The target was an mRNA interferase from GvMRE, an endosymbiont of Glomus versiforme. The site lay across several strands, their neighbouring loops and a short stretch of helix, mixing hydrophobic side chains with charged ones.

Target sequence: MVKMKKSNKDNVRSTVSKGEVYWFDPLKKTEENVSPLVVILSGKVHNKFSSNVIFNTASSQNVETVRKFFEVACEIANKKIKVSASVIHMLRKKTFLEKAIYLGELRPEKVKEINEKIKLILDLD

The binder was an antibody Fv, which started as: VH: EVQLLESGGGLVQPGGSLRLSCAVSGIDFSTAFMNWVRQAPGKGLEWIGIIKLRGKTTYATWAKGRFTISRDNSKNTVYLQMNSLRAEDTAVYYCARLEIKFDGSSGIDLWGQGTLVTVSS VL: DIQMTQSPSSVSASVGDRVTITCQSSPSDIKIYFSWYQQKPGKAPKLLIYEASKLQSGVPSRFSGSGSGTDFTLTISSLQPEDFATYYCGGNSGYSLIVTFGGGTKVEIK

The predicted pose of the binder on its target:
């Protein structure tokens, strides 16, 4: 069991947690209404030991029309979003942490709902 | 009703320090990205810095080292600590919320009334 | 840091005139969220336009914004007496949230 305190050089945020929501816009957006919202999909072991993060995309648009098999209706900061469980990305953790802006985290029940969609989408047991 | 109310302004001598407060009500402060912006008499707007939801800050290059932004979510308050004040720091100081609109945009949509800081011998 | 160059510094116009104010940001490989603000004497600034062209709630439709990249324009299609004010462009970066304002344009009614 590791008991050492971290160095005072340690960054306040050196990783992410599953279900955290970020504003992440790595590319210039045109006039299309595409939300740069992302939701951390990767779990504790991956987030701790990997140099990468894995996330789903989300949108604040058309939130009343949720594709039942692929999307999950969620809420953060009293604003409705929908998470696209079938849209999965991977990025270097350092690059993500430098550019992403933390917005909040999903309720645990919504994280579980996304996980169930992932099981169906990837044909997992 | 939304209210951003700055306080703590006044007269201070050069080289002095001053701490401004901004009390926030009518919105969920825990989700607010809070800025400080100043305006010297007869001059334009000058951004000082921003504090993010978990306390990380970013400052204008000229403000680094002299100005510190902090927040206390239990009091719905954001602070501006100003040190080593100079005559050119005389200005009205505004607190302001930057809203990240989830459609991929953002803007400073809420402004306080401002508090005057005068730095004079 | 991003620089915003706003012009003209002042404009005199009559009620009913079309007024155009321009703003140019320094080149950047970082996306800039561009906004316009109105400030009346003795008052705090008020957001008019966000994301270059989107009208803030409660802002009259005679205000419009356009532009992309580095060149942006605020237009008042038919100037009203209450539009006498100073207008600022402003922008923030997408991931550091650094904010910069233009120098302002004072709109005076003849």
């Amino acid at each position: 069991m590791v008991k050492m305190k971290k160095s005072n050089k340690d960054n306040v945020r050196s990783t992410v947690s599953k279900g955290e929501v970020y504003w992440f816009d790595p590319l210039k957006k045109t006039e299309e209404n595409v939300s740069p919202l992302v939701v951390i999909l990767s779990g504790k072991v991956h987030n701790k030991f990997s140099s990468n993060v894995i996330f789903n995309t989300a949108s604040s648009q058309n939130v009343e029309t949720v594709r039942k098999f692929f999307e999950v209706a969620c809420e953060i900061a009293n604003k409705k979003i929908k998470v696209s469980a079938s849209v999965i990305h991977m990025l270097r953790k350092k690059t993500f942490l430098e550019k992403a802006i933390y917005l909040g985290e999903l309720r645990p029940e919504k994280v579980k709902e996304i996980n169930e969609k992932i099981k169906l989408i990837l044909d997992l047991d | 009703e939304v209210q951003l109310l700055e306080s703590g302004g006044g007269l201070v001598q050069p080289g002095g320090s001053l701490r401004l407060s901004c009390a926030v009500s009518g919105i969920d402060f825990s989700t607010a990205f809070m800025n400080w912006v100043r305006q010297a008499p007869g001059k334009g707007l000058e951004w000082i810095g921003i504090i993010k939801l978990r306390g990380k800050t970013t400052y204008a290059t000229w403000a680094k080292g002299r100005f510190t932004i902090s927040r206390d979510n239990s009091k719905n308050t954001v602070y501006l600590q100003m040190n080593s004040l100079r005559a050119e720091d005389t200005a009205v100081y505004y607190c302001a919320r930057l809203e990240i609109k989830f459609d991929g945009s953002s803007g400073i949509d809420l402004w306080g009334q401002g508090t005057l800081v005068t730095v004079s011998s | 840091d991003i620089q915003m160059t706003q012009s003209p510094s002042s404009v005199s116009a009559s009620v009913g005139d079309r007024v155009t104010i321009t703003c140019q940001s320094s080149p950047s490989d970082i996306k800039i969220y561009f906004s316009w603000y109105q400030q009346k004497p003795g008052k705090a600034p008020k957001l008019l336009i966000y994301e270059a062209s989107k009208l803030q709630s409660g802002v009259p439709s005679r205000f419009s914004g356009s532009g992309s990249g580095t060149d942006f324009t605020l237009t008042i299609s038919s100037l009203q007496p209450e539009d006498f004010a100073t207008y600022y462009c402003g922008g923030n970066s997408g991931y550091s949230l650094i904010v910069t304002f233009g120098g302002g344009t004072k709109v005076e009614i003849k």

Binder residues are marked VH or VL, all others belong to the target, and numbering runs sequentially along each chain. Nothing was measured: the structures were predicted, and each effect on binding was a computational judgement of the modelled interface.

The first mutant paired VH p.Phe102Leu with VL p.Tyr33Phe. VH Phe102, in CDR-H3, had lain against Leu37, Ile76, Lys79, Ile81 and Leu103, with a backbone hydrogen bond to Ser60. VL Tyr33, in CDR-L1, had rested on Trp23 and hydrogen-bonded to Asp25. With these mutations the binder was predicted to bind much as before, so the starting design remained the running best. The leucine kept Leu37, Ile76 and Lys79, the phenylalanine kept Trp23, and VH Arg54 gained a hydrogen bond to Tyr102. The lost contacts were apparently dispensable or compensated.

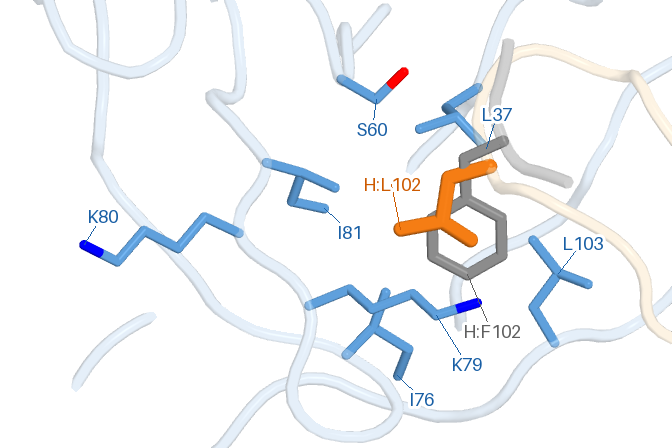
VH p.Phe102Leu is shown with the old side chain gray, the new one orange, and target residues including Leu37, Ile76 and Lys79 blue. Dashes in these pictures mark polar contacts in a single prediction; the text follows the consensus of the predictions, so the two can differ.

VL p.Ile32Arg changed a CDR-L1 residue that had made no lasting contact. Per the model, it probably boosted affinity, and this mutant became the running best. The arginine only grazed Glu32 and Val34, but the binder shifted: VL Tyr95 settled against Trp23 and Phe24 and hydrogen-bonded to the Asp25 backbone, while VL Tyr33 lost its bond to Asp25. A positive charge may have suited the loop around Glu32 better than a hydrocarbon did.

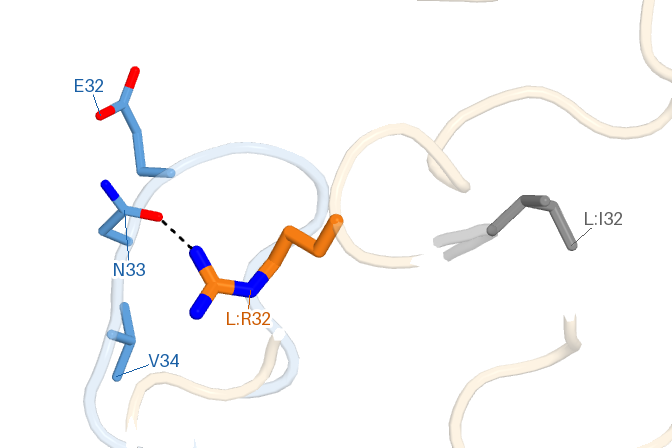
VL p.Ile32Arg is shown near Glu32, Asn33 and Val34, with the old binder laid onto the new pose.

VL p.Gly94Ser and VL p.Ser96Thr came together in CDR-L3, where the glycine had brushed Trp23 and the serine had no steady partner. Predicted affinity came out about even with the running best, and neither was kept. VL Ser94 skimmed Trp23 and Ile101, and VL Thr96 stayed unengaged. VL Tyr95 lost Phe24 and its bond to the Asp25 backbone, suggesting that these contacts were not essential.

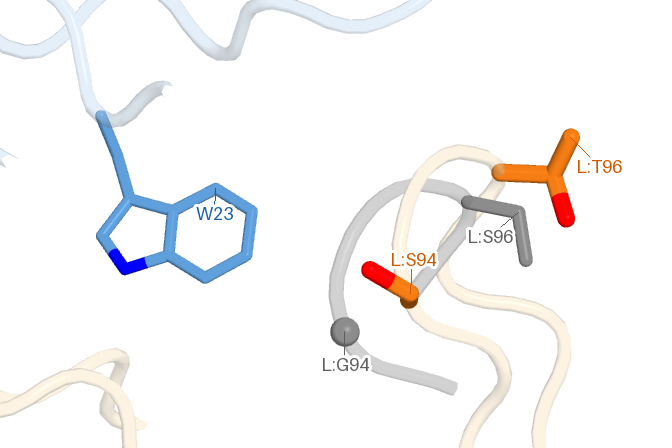
VL p.Gly94Ser and VL p.Ser96Thr are shown beside Trp23.

The next mutant combined VL p.Gly94Pro with VL p.Tyr95Thr. The glycine had lightly touched Trp23, while the tyrosine had contacted Trp23, Phe24 and Lys99 and bonded to the Asp25 backbone. With this pair the binder was predicted to bind far less avidly, and it was dropped. No reliable pose emerged. Proline may have distorted the loop, or threonine may have been too small to replace the ring, but the effects could not be separated.

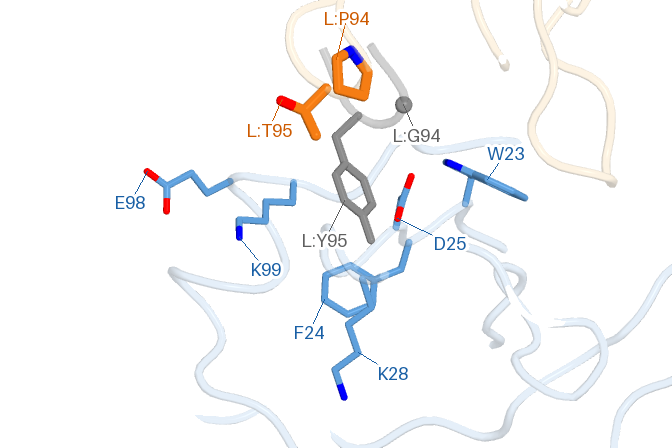
VL p.Gly94Pro and VL p.Tyr95Thr are shown with Trp23, Phe24, Asp25 and Lys99.

VH p.Phe33Tyr, VH p.Lys52Leu and VH p.Gly104Tyr altered each VH CDR at once. VH Phe33 had sat on Ile101 and Leu103, VH Lys52 had held no stable contact, and VH Gly104 had just reached Trp23 and Pro36. Per the model, the trio probably lowered affinity greatly, and it was discarded. The binder could not be placed with confidence. A hydroxyl against hydrophobic residues or a ring in place of glycine could have disturbed the fit, though no single mutation could be blamed.

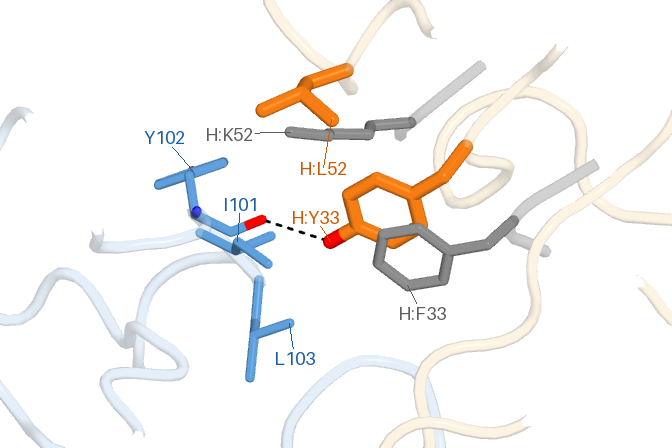
VH p.Phe33Tyr and VH p.Lys52Leu are shown with Ile101, Tyr102 and Leu103.

VH p.Phe102Leu was then tried alone, replacing a ring that had touched Leu37, Ser60, Ile76, Lys79, Ile81 and Leu103. Its computed affinity came out roughly level, leaving the running best unchanged. In a shifted pose the leucine met Leu37, Ser60 and Lys79, and VH Ile100 came off Trp23. This patch seemed to accept a smaller, nonaromatic hydrophobic side chain.

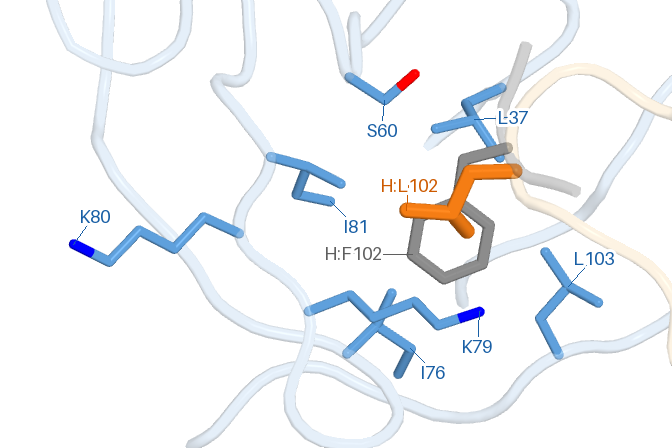
VH p.Phe102Leu is shown among Leu37, Ser60, Ile76, Lys79, Ile81 and Leu103.

Another mutant joined VH p.Phe102Leu, at that same patch, to VL p.Asp29Glu, at a CDR-L1 position without steady contacts. The binder was expected to bind about as before, and the pair was not retained. The leucine again met Leu37, Ser60 and Lys79, and the glutamate found no partner. The pose moved and VL Tyr95 let go of Trp23, Phe24 and the Asp25 backbone, so the interface appeared to tolerate more than one seating.

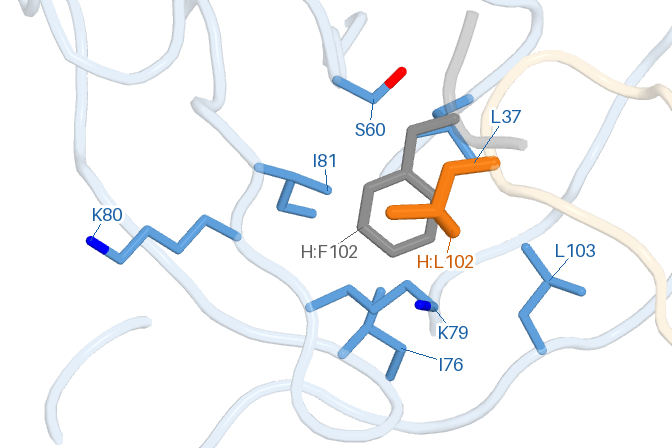
VH p.Phe102Leu is shown with target residues including Leu37, Ser60 and Lys79.

VL p.Tyr95Phe removed only the hydroxyl from the residue that had lain against Trp23, Phe24 and Lys99 and bonded to the Asp25 backbone. Per the model, it probably lowered affinity, and the tyrosine stayed. The phenylalanine kept those neighbours and touched Asp25, but without the hydrogen bond. The hydroxyl seemed useful in this polar setting, although that particular bond was an incomplete explanation, since other mutants had lost it at no evident cost.

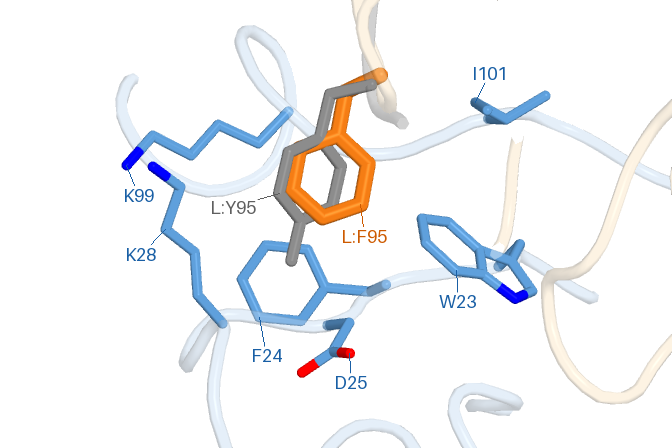
VL p.Tyr95Phe is shown with Trp23, Phe24, Asp25 and Lys99.

VL p.Glu51Asn neutralized a CDR-L2 residue that had no regular contact with the target. Set against the running best, its predicted affinity came out about even, and it was not carried forward. The asparagine was equally unengaged, so the charge there probably mattered little.

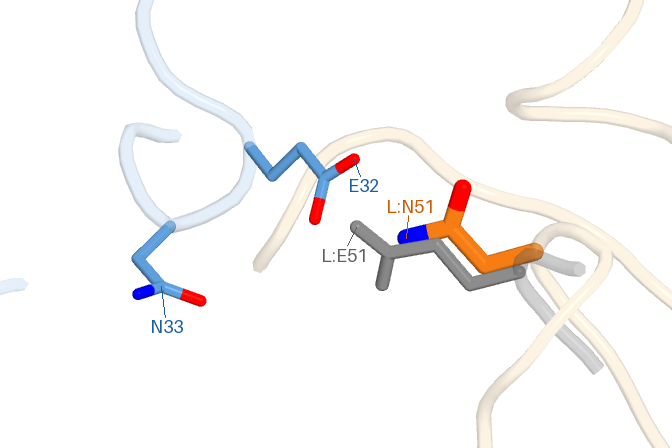
VL p.Glu51Asn is shown with Glu32 and Asn33.

VL p.Arg32Asn replaced the arginine that had grazed Glu32 and Val34. With it the modelled binder may well have bound less avidly, so arginine was retained. The asparagine just reached Lys28, and VL Tyr95 lost Phe24 and its bond to the Asp25 backbone. Those losses had been tolerated before, so the contacts explained little. Arginine's advantage over both isoleucine and asparagine might have reflected its reach and charge near Glu32.

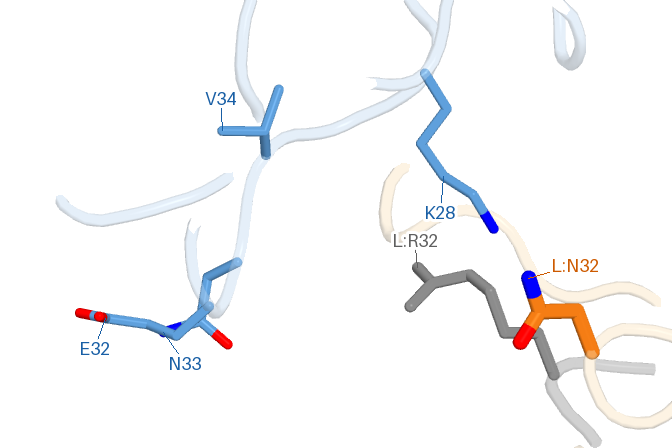
VL p.Arg32Asn is shown with Lys28, Glu32, Asn33 and Val34.

VH p.Arg54Gln came with VL p.Glu51Val. VH Arg54, in CDR-H2, had formed a salt bridge with Glu20 and had both leaned on and hydrogen-bonded to Tyr102, whereas VL Glu51 had no steady partner. Per the model, the pair probably lowered affinity, and it was set aside. The glutamine kept only the packing against Tyr102, and the valine engaged nothing. VH Phe33 lost Leu103, VH Ile100 and VL Tyr95 lost Trp23, and VL Tyr95 picked up Glu98. The missing salt bridge was a plausible cause, though this mutant did not isolate it.

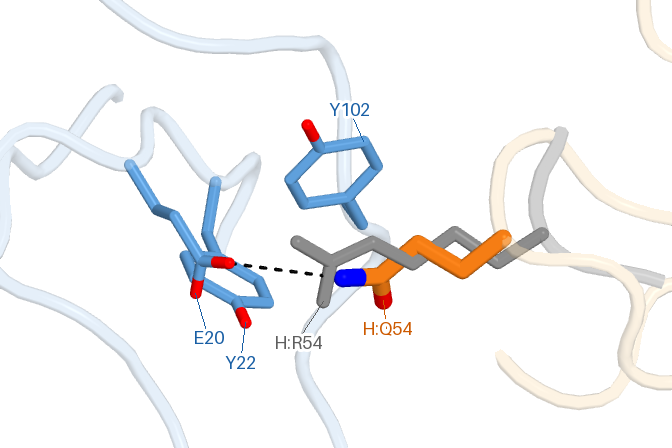
VH p.Arg54Gln is shown with Glu20, Tyr22 and Tyr102.

VH p.Lys56Thr, VH p.Ile100Tyr and VL p.Tyr95Arg were tested together. VH Lys56, in CDR-H2, had lacked a stable contact, VH Ile100 had spanned Trp23 and Ile101, and VL Tyr95 had engaged Trp23, Phe24, Asp25 and Lys99. Computed affinity came out behind the running best, which stood. The threonine brushed Asp10 and VH Tyr100 kept the isoleucine's partners, while VL Arg95 lay against only Asp25 and Lys99, without the hydrogen bond. Losing VL Tyr95 may have hurt again, but the other mutations could have contributed.

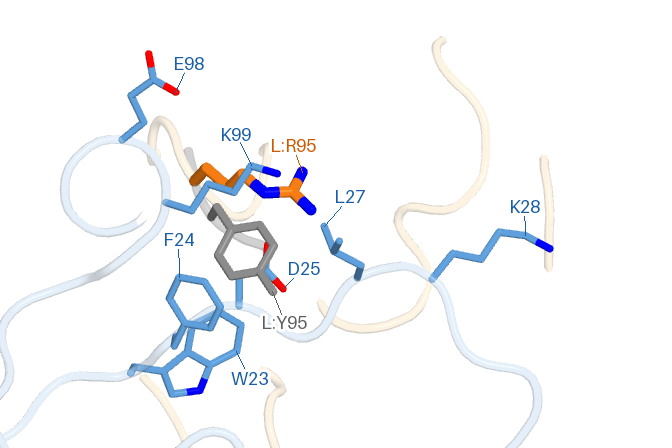
VL p.Tyr95Arg is shown with Trp23, Phe24, Asp25 and Lys99.

The next mutant combined VH p.Ile100Leu, VH p.Phe102Leu and VL p.Gly94Ser. The isoleucine had touched Trp23 and Ile101, the phenylalanine had covered the patch around Leu37 and Ile76, and the glycine had skimmed Trp23. With these the binder was predicted to bind more avidly, and it became the running best. VH Leu100 kept Trp23 and Ile101. VH Leu102 nestled against Leu37, Ser60, Ile76 and Lys79, with backbone hydrogen bonds to Ser35 and Ser60, and VL Ser94 grazed Asp25 and Ile101. VL Tyr33 regained its bond to Asp25 as VL Tyr95 released Trp23, Phe24 and the Asp25 backbone. CDR-H3 may have seated more snugly, but the credit belonged to the combination: VH p.Phe102Leu alone had been neutral, and neither companion had been tested singly.

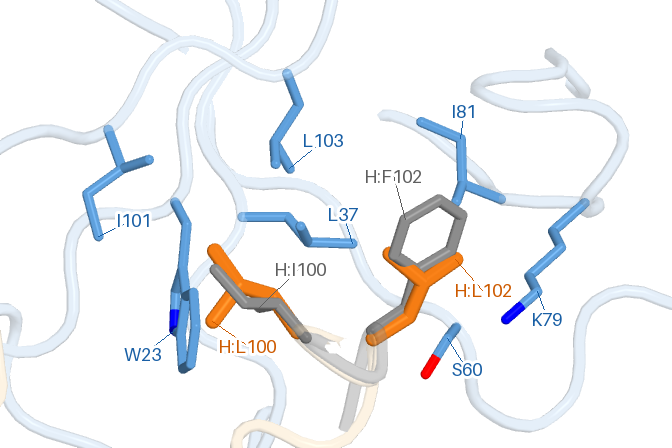
VH p.Ile100Leu and VH p.Phe102Leu are shown with Trp23, Leu37, Ser60, Lys79 and Ile101.

VH p.Arg54Val replaced an arginine that now bridged to Glu20, hydrogen-bonded to Tyr22 and rested on Tyr102. Per the model, it probably lowered affinity sharply, and it was rejected. Valine still touched Tyr102 but made none of the polar interactions. As a lone mutation, it pointed to a need for arginine's long, charged side chain, consistent with the earlier glutamine mutant.

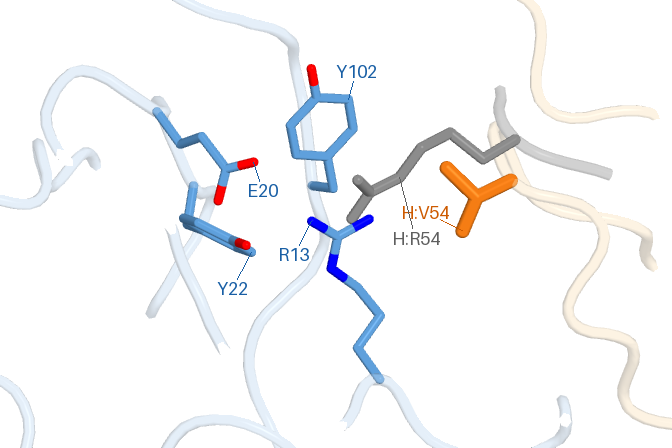
VH p.Arg54Val is shown with Arg13, Glu20, Tyr22 and Tyr102.

VH p.Ser106Lys and VL p.Leu97Glu put charges into CDR-H3 and CDR-L3. The serine had made no persistent contact, and the leucine had lain on Ile101. Predicted affinity came out far behind the running best, and neither was kept. The lysine found no partner, and the glutamate scarcely reached Ile101. The pose shifted, VH Leu102 lost its backbone bond to Ser60, and VH Lys56 bonded to the backbone of the target's own Leu97. A carboxylate beside hydrophobic Ile101 was plausibly costly, though the new lysine could not be cleared.

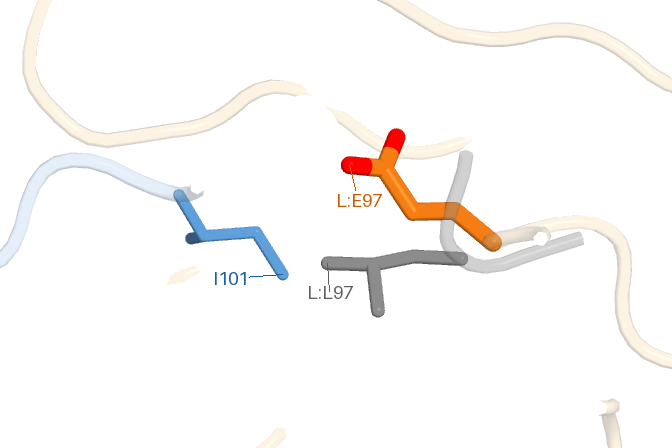
VL p.Leu97Glu is shown beside Ile101.

VH p.Lys52Gln was paired with VL p.Tyr33Phe. The CDR-H2 lysine had no settled contact, and the tyrosine had hydrogen-bonded to Asp25. With these mutations the binder was predicted to bind more avidly, and both entered the running best. The glutamine brushed Ile101, while the phenylalanine tucked against Trp23, Pro26 and Leu27. VH Lys101 gained a backbone hydrogen bond to Trp23, VL Ser94 reached Leu27, and VL Tyr95 took over hydrogen bonding to Asp25. Closer packing on this target loop may have helped. However, VL p.Tyr33Phe had brought no predicted gain in the first mutant, so the glutamine or the changed background could have mattered.

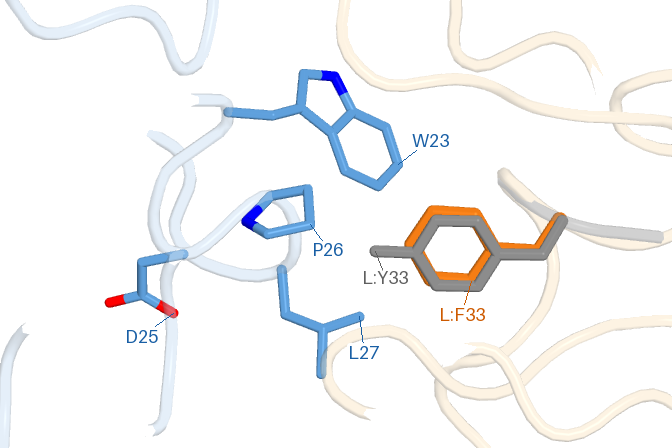
VL p.Tyr33Phe is shown with Trp23, Asp25, Pro26 and Leu27.

That mutant was the best overall, with a confidently modelled interface and predicted binding far better than the start. It carried VH p.Lys52Gln, VH p.Ile100Leu, VH p.Phe102Leu, VL p.Ile32Arg, VL p.Tyr33Phe and VL p.Gly94Ser.

Final sequence: VH: EVQLLESGGGLVQPGGSLRLSCAVSGIDFSTAFMNWVRQAPGKGLEWIGIIQLRGKTTYATWAKGRFTISRDNSKNTVYLQMNSLRAEDTAVYYCARLELKLDGSSGIDLWGQGTLVTVSS VL: DIQMTQSPSSVSASVGDRVTITCQSSPSDIKRFFSWYQQKPGKAPKLLIYEASKLQSGVPSRFSGSGSGTDFTLTISSLQPEDFATYYCGGNSSYSLIVTFGGGTKVEIK

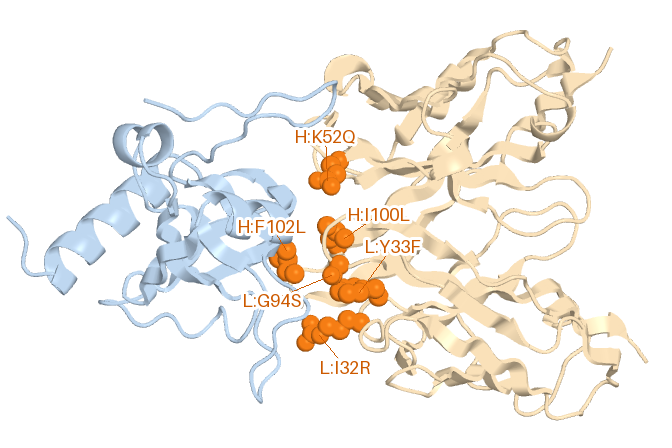
The whole final complex is shown with the target pale blue, the binder pale orange, and side chains that differ from the start as orange spheres.

The predictions favored a hydrophobic centre with specific polar contacts around it. VH Phe33, VH Leu53, VH Leu100 and VL Leu97 together covered Trp23 and the strand from Ile101 to Leu103, while VH position 102 served the Leu37 and Ile76 patch with either leucine or phenylalanine. The clearest polar preference was for arginine at VH 54, opposite Glu20. VH Glu99 also formed a salt bridge, with Lys79, but was never varied. Along the loop from Asp25 to Val34, the predictions favored tyrosine at VL 95 and arginine at VL 32, with VL Phe33, VL Ser94 and VH Gln52 supported only in combination. They argued against replacing either arginine with a shorter neutral residue or removing the VL Tyr95 hydroxyl. Less directly, from combined mutants, they warned against an acid facing Ile101, proline at VL 94, and added bulk at VH 33, 100 or 104.